Designing a helical minibinder against Gloeobacter Gll3358

The site on Gll3358, a protein from Gloeobacter, poses a problem of mixed chemistry. Leucine, isoleucine and phenylalanine side chains lie among arginines, glutamates and stretches of loop, so a binder has to cover a hydrophobic surface without stranding the polar groups around it. No binding measurements enter this account: every structure and every effect is a prediction.

Target sequence: MENSADRPDAGRGLCGLKIRGFVEIIERLLDKEAPQPDGEGRRVYEGKPYRVEKGQDQLKVWSQGRLVLELAGDELRTSHLTPRDLLEIGRIEARLKREQ

The starting binder, a four-helix protein of 94 residues, is the initial working design: SEEEEEELEEAFRKFARLMAEELVREAAEENGMSPERARKYTEMLADFYFKVLRGMKEGKSYDEMERELEKLEKELESEENSGDGRAVLNVMDR

Modelled complex:
Amino acid sequence: MENSADRPDAGRGLCGLKIRGFVEIIERLLDKEAPQPDGEGRRVYEGKPYRVEKGQDQLKVWSQGRLVLELAGDELRTSHLTPRDLLEIGRIEARLKREQ
Amino acid sequence: SEEEEEELEEAFRKFARLMAEELVREAAEENGMSPERARKYTEMLADFYFKVLRGMKEGKSYDEMERELEKLEKELESEENSGDGRAVLNVMDR
């Protein structure tokens, strides 16, 4: 499955389907802030207090240096993503959408 | 299409539940919460997470969603078992 483009298809089973909507929001954020992968194949947004890192098969979110969300393939490995963090990430994406 | 919208809402609900379950699991480990109360708080948090995810998709006002968060926090503060409600509030503030 190395054939992923900048926007790989979400077809990795039921767990991947469950999170597809949130990943789409993250991808819109990254399309604006980090449209090209770095040398390690990751797209990174750093906009304090949040850092978002998305590779082909993983998503990580930090808040104030603490890892608060990690998705690896179809597996949710860590979630301390608070209700306020979700709102604030949404505010960031909405602001960036307006600036386009 | 109507089918694509239904699939998206189902995805939002499932993700909301996963996030809520992880937070409440953390709170229950710290406080020794009963399964019945853990399920109650999971539903409360999942409802909130879902409203935010859907609101983000629909362009809903963040002031409105902030008021929903404040309502959730107030409900947890007023729980008769203050230990359980406080444990959930603690993990929400991290």

1. The first mutant is Tyr62Met, in the loop after binder helix 2. The tyrosine lies against target Leu87, Gly90 and Arg91 and hydrogen-bonds to the Gly90 backbone. Predicted affinity increases, and this becomes the working design. Methionine keeps only the contacts with Gly90 and Arg91, but binder Asp63 now forms a salt bridge with that arginine, and binder Leu18 reaches target Leu76. A slimmer side chain may let its neighbours settle more favorably.

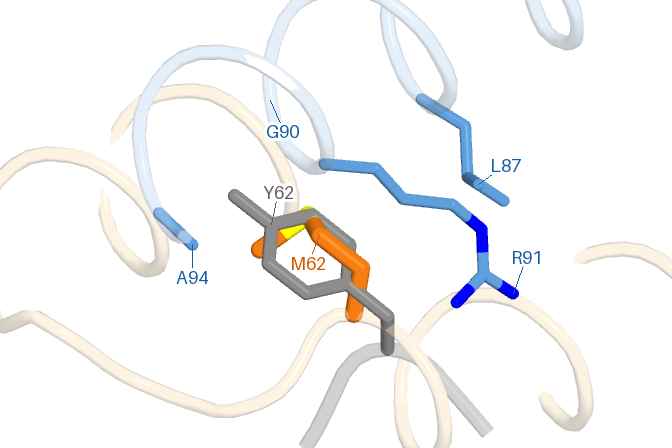
Tyr62Met beside target Leu87, Gly90, Arg91 and Ala94, with the old side chain gray, the new one orange and target residues blue. Throughout, dashed lines are the polar contacts of just the one model drawn; the text follows the consensus of the predictions, so the two can differ.

2. Phe12Ile/Leu23Phe/Met92Tyr alters helices 1 and 4. Phe12 covers target Gly21 and Ile25, while Leu23 and Met92 both meet target Pro83. The mutant underperforms badly in silico. Ile12 only grazes target Lys18, although the new aromatics find partners: Phe23 at target His80 and Thr82, Tyr92 at Thr82 and Pro83. Losing the ring over Gly21 could be costly, as could crowding near Thr82.

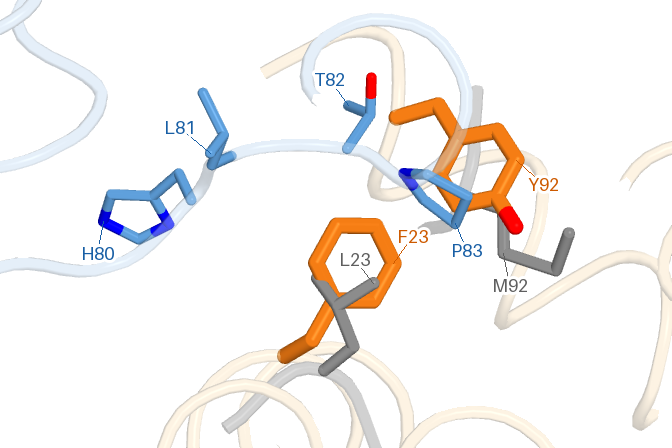
Leu23Phe and Met92Tyr with target His80, Leu81, Thr82 and Pro83.

3. Lys57Glu reverses a charge on helix 2, where the lysine just brushes target Arg28 and Lys97. The substitution is predicted to be tolerated, with essentially no change, and is not kept. Glutamate makes no lasting target contact, which suggests that this position is too peripheral for its charge to matter much.

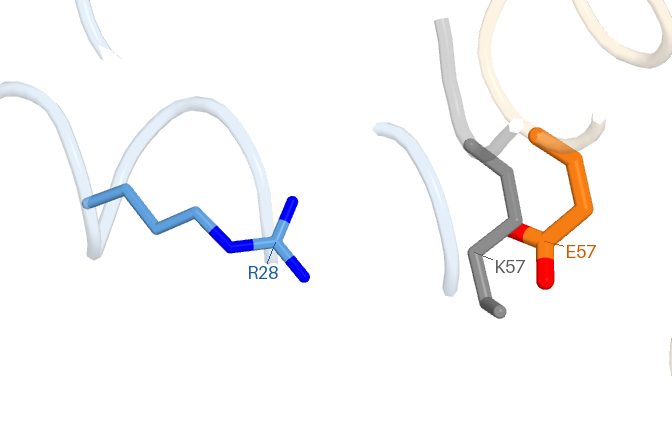
Lys57Glu near target Arg28.

4. In Met65Ile/Glu66Lys/Met92Ile, the original methionines rest on target Leu87 and Pro83, respectively. Glu66, on helix 3, touches target Leu87 and forms salt bridges with Arg84 and Arg91, despite the nearby Glu88. The combination is predicted to be severely damaging, and no reliable binding mode emerges. A lysine facing arginines is the obvious suspect, though the branched isoleucines may also fit poorly.

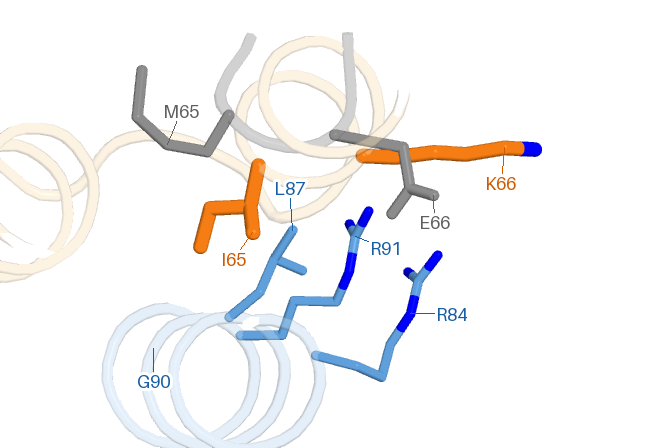
Glu66Lys and Met65Ile, laid onto the earlier design's pose, with target Arg84, Leu87, Gly90 and Arg91.

5. Phe12His/Leu23Gly/Leu53Met replaces the phenylalanine over target Gly21 and Ile25, the leucine at target Pro83, and a helix 2 leucine on target Leu86. Predicted affinity decreases sharply. The binder cannot be placed with confidence, so there are no new contacts to interpret. Histidine is more polar than phenylalanine, and glycine both removes a side chain and loosens a helix; either could contribute.

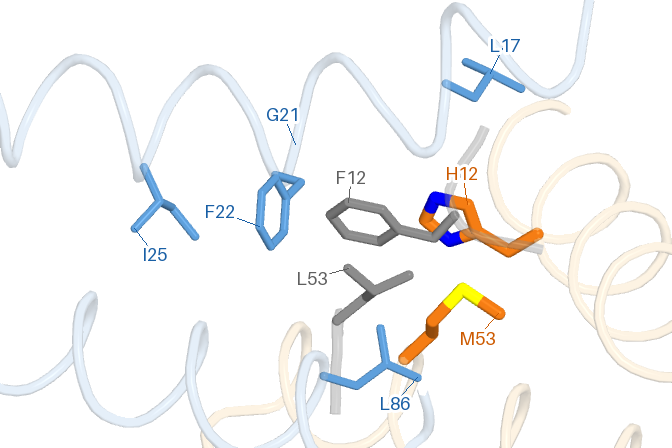
Phe12His and Leu53Met with target Leu17, Gly21, Phe22, Ile25 and Leu86.

6. Next comes Phe48Glu/Met65Leu/Glu66Arg. Phe48, on helix 2, sits against target Pro83, Met65 against Leu87, and Glu66 pairs with Arg84 and Arg91. This mutant is far inferior by the score, and its position on the target is uncertain. Plausibly the new arginine repels the target's arginines, while Glu48 brings charge to a nonpolar contact, but the effects cannot be separated.

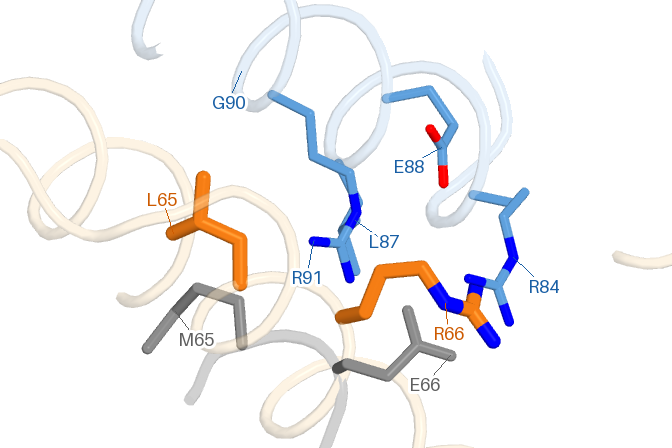
Glu66Arg and Met65Leu, laid onto the earlier design's pose, with target Arg84, Leu87, Glu88, Gly90 and Arg91.

7. Leu69Ile exchanges isomers on binder helix 3, where leucine contacts target Arg84 and Leu87. The change is predicted to weaken binding. Isoleucine touches Pro83 and Arg84 but leaves Leu87. Binder Met62 picks up Leu87 and binder Glu73 pairs with Arg84, without making up the difference. Side-chain shape seems to matter here as well as hydrophobicity.

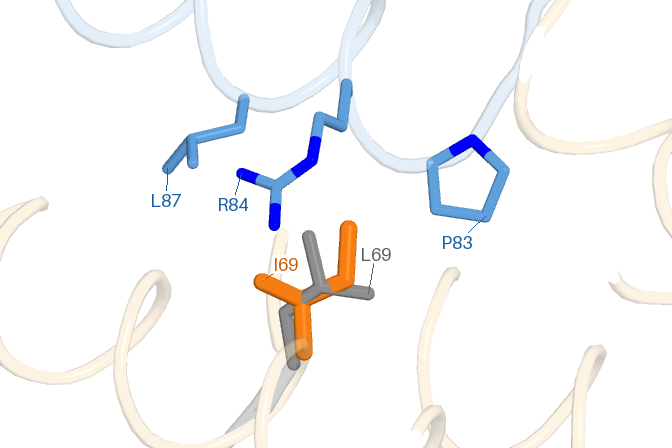
Leu69Ile against target Pro83, Arg84 and Leu87.

8. Glu26Leu/Leu53Met/Leu69Tyr changes a helix 1 glutamate that skims target His80, the leucine on target Leu86, and the leucine on target Arg84 and Leu87. Predicted affinity decreases markedly. Leu26 remains marginal, and Met53 hardly reaches Leu86. Tyr69 spans Pro83, Arg84 and Leu87, while binder Met65 loses Leu87. The larger ring may disturb a close fit, although the loosened contact at binder position 53 could matter as much.

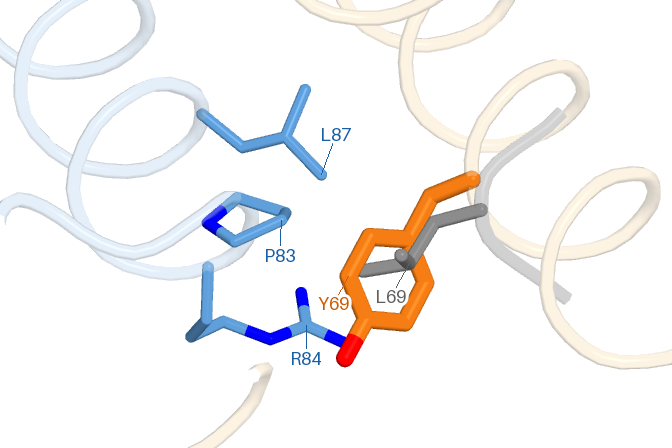
Leu69Tyr against target Pro83, Arg84 and Leu87.

9. Ala11Glu/Tyr49Gln involves helices 1 and 2. Ala11 touches target Lys18; Tyr49 lies along target Thr82, Pro83 and Leu86 and hydrogen-bonds to the Leu81 backbone. The pair is predicted to be advantageous and enters the working design. Glu11 contacts target Ile19 and Arg20 and hydrogen-bonds to the backbone of Arg20, Gly21 and Phe22. It probably caps the start of that helix, where free amide groups welcome a carboxylate. Gln49 retains Pro83 and Leu86, and binder Met19 now reaches Leu86 too. Neither substitution is tested alone, so the gain belongs to the pair.

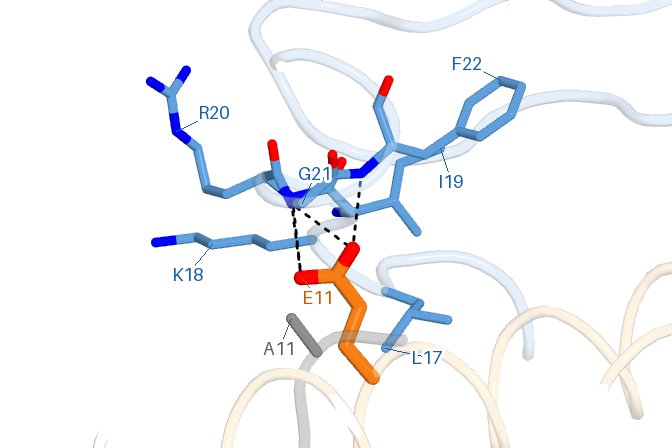
Ala11Glu beside target Leu17, Lys18, Ile19, Arg20, Gly21 and Phe22.

10. In Leu18Tyr/Gly55Ala/Lys57Glu, the helix 1 leucine contacts target Leu17 and Leu76, whereas Gly55 and Lys57 on helix 2 have no persistent target partner. The mutant outperforms the working design in silico and replaces it. Tyr18 lies across target Leu76 and Ser79, a mixed strand surface that may suit a ring bearing a hydroxyl. Ala55 stays clear of the target but could steady its own helix. Glu57, neutral alone in mutant 3, only grazes target Ile25, Arg28 and Lys97.

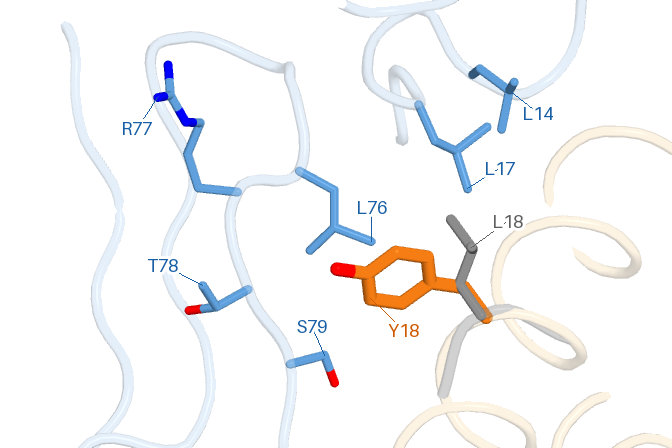
Leu18Tyr with target Leu14, Leu17, Leu76, Arg77, Thr78 and Ser79.

11. Glu11Lys/Met56Leu/Met62Asp replaces the glutamate bonded to the target backbone and a pair of methionines. Met56, on helix 2, covers target Ile25, Leu86, Ile89 and Gly90; Met62 covers Leu87, Gly90 and Arg91. These substitutions are predicted to weaken binding greatly. The binder shifts, with Lys11 moving to target Leu14 and Leu17 and Leu56 retaining only Gly90. Asp62 forms a salt bridge with Arg91, apparently poor compensation for the lost cap and hydrophobic cover.

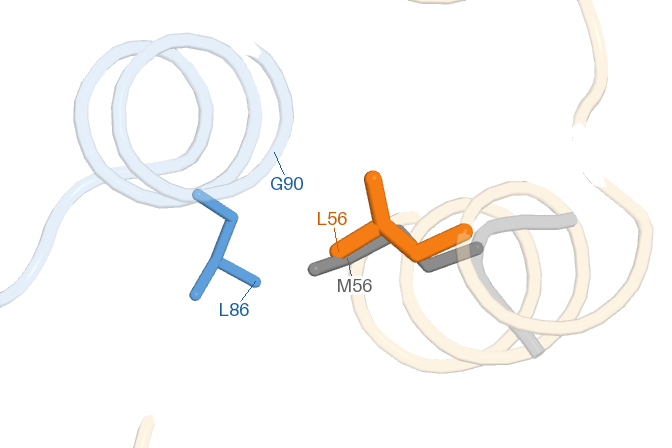
Met56Leu with target Leu86 and Gly90, the old binder laid onto the new pose.

12. Arg94Gln changes the binder's last residue, which makes only glancing contact with target Gln64, Arg66 and Thr82. Predicted affinity is effectively unchanged, and the working design keeps arginine. Glutamine does hydrogen-bond to target Arg66, but an exposed bond at a chain end is probably worth little.

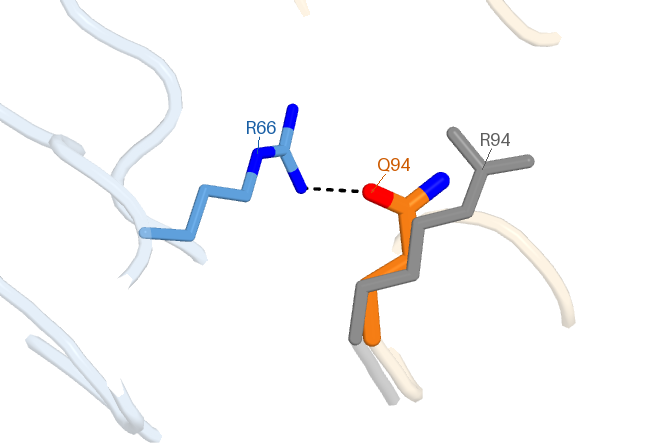
Arg94Gln beside target Arg66.

13. Glu11Asp/Leu53Gln shortens the acid bonded to the backbone of target Arg20, Gly21 and Phe22, and replaces the leucine lying on target Phe22 and Leu86. The mutant underperforms by a wide margin in silico, with no dependable pose. Aspartate may be too short to reach the amides, and glutamine would put a polar group against hydrophobic residues. Either might be responsible.

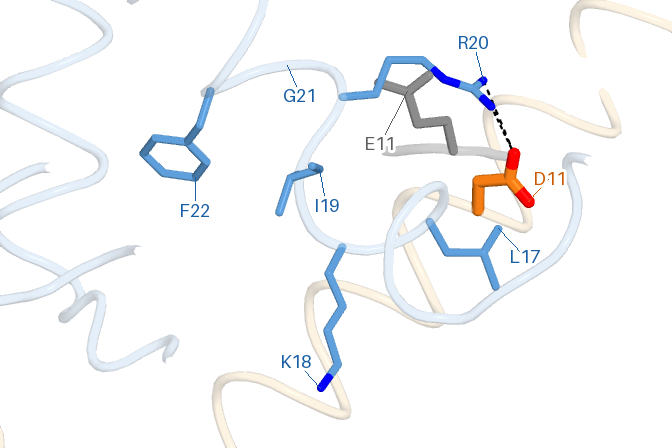
Glu11Asp with target Leu17, Lys18, Ile19, Arg20, Gly21 and Phe22.

14. With Leu23Gln/Glu66Asp, the affected contacts are the leucine's with target Thr82 and the glutamate's salt bridges to target Arg84 and Arg91. The pair is predicted to be highly damaging. Gln23 touches Thr82 and Pro83, while Asp66 holds only Arg91, leaving Arg84 to binder Glu73. Binder Glu11 also loses its bond to target Phe22. Reach may matter as well as charge at binder position 66, though Gln23 could share the blame.

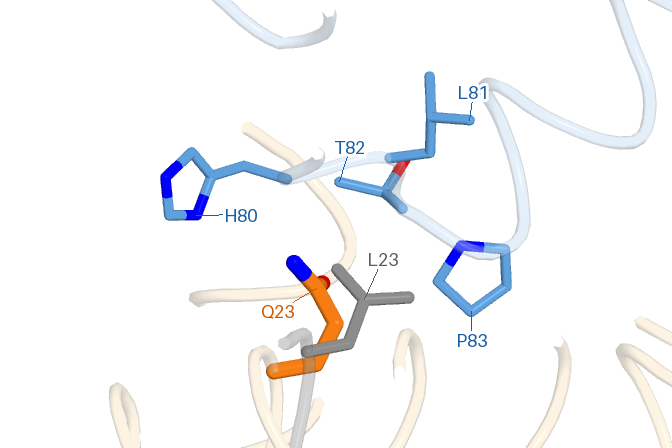
Leu23Gln with target His80, Leu81, Thr82 and Pro83.

15. Leu23Met alters only the binder leucine resting on target Thr82. The mutant is inferior by the score. Methionine moves over to Pro83; binder Glu11 again loses its bond to the target's Phe22 backbone, and binder Met65 leaves Leu87. Since Glu11 lies on the same helix, Leu23 may help set how that whole helix sits.

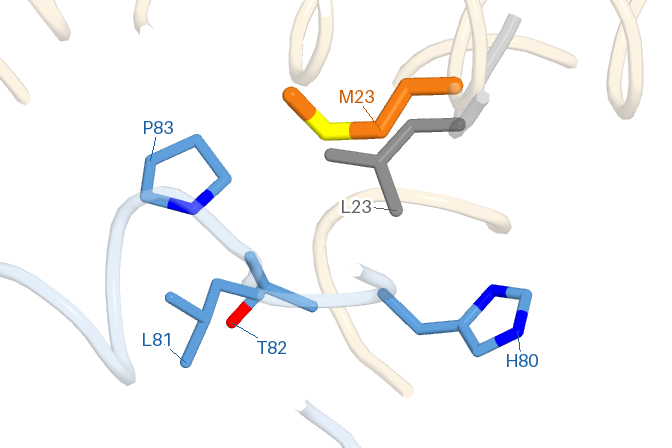
Leu23Met with target His80, Leu81, Thr82 and Pro83.

16. Phe12Ala/Phe48His replaces the rings over target Gly21 and Pro83, respectively. Predicted affinity decreases steeply. His48 stays on Pro83, but Ala12 scarcely reaches target Lys18, the binder moves, and Glu11 loses its bonds to the target's Arg20 and Gly21 backbone. Phe12 may brace this end of helix 1, although it is never changed alone.

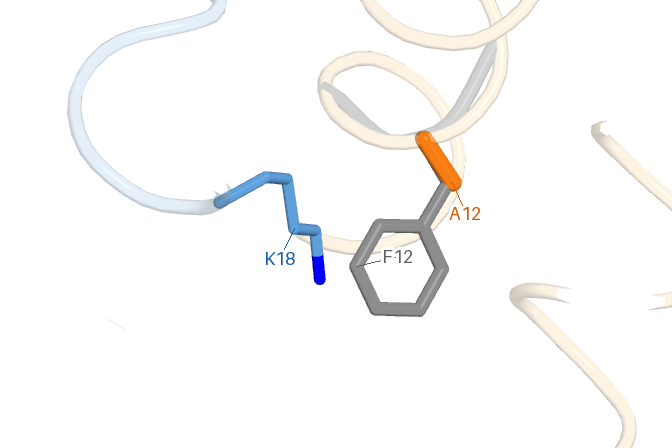
Phe12Ala near target Lys18, the old binder laid onto the new pose.

The best design overall is mutant 10, carrying Ala11Glu/Leu18Tyr/Tyr49Gln/Gly55Ala/Lys57Glu/Tyr62Met. It is far superior to the start by the score, and its interface is predicted with confidence.

Final sequence: SEEEEEELEEEFRKFARYMAEELVREAAEENGMSPERARKYTEMLADFQFKVLRAMEEGKSMDEMERELEKLEKELESEENSGDGRAVLNVMDR

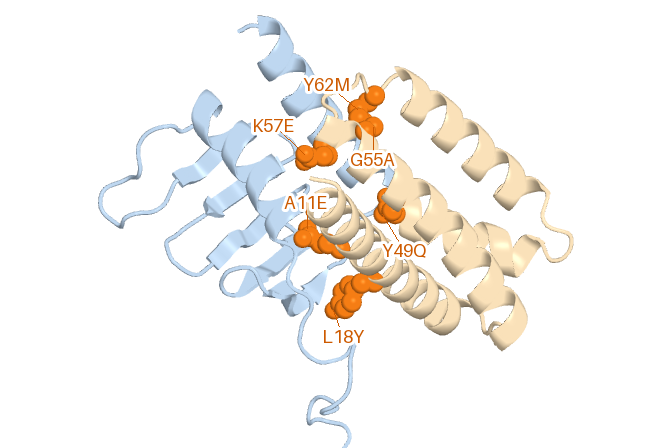
The final complex, with the target pale blue, the binder pale orange and side chains that differ from the start as orange spheres.

The predictions favor a hydrophobic centre with well-placed acids at its edges. In that centre, binder Phe15, Met19, Val52, Leu53 and Met56 together cover target Ile19, Phe22, Ile25, Leu86 and Ile89. Binder Met62, Met65 and Leu69 attend to target Leu87, and Phe48, Gln49 and Met92 to Pro83. Along binder helix 1, the preferred side chains are phenylalanine at 12 over target Gly21, tyrosine at 18 across Leu76 and Ser79, and leucine at 23 on Thr82. The acids are glutamates: binder Glu11 for the target backbone from Arg20 to Phe22, and binder Glu66 for target Arg84 and Arg91.

The predictions argue against shortening or reversing those acids, removing the phenylalanine rings, or making the centre polar, though that evidence comes from combined substitutions. Single substitutions show that even conservative replacements of binder Leu23 and Leu69 lower predicted affinity, while the changes tried at peripheral binder positions 57 and 94 offer little on their own.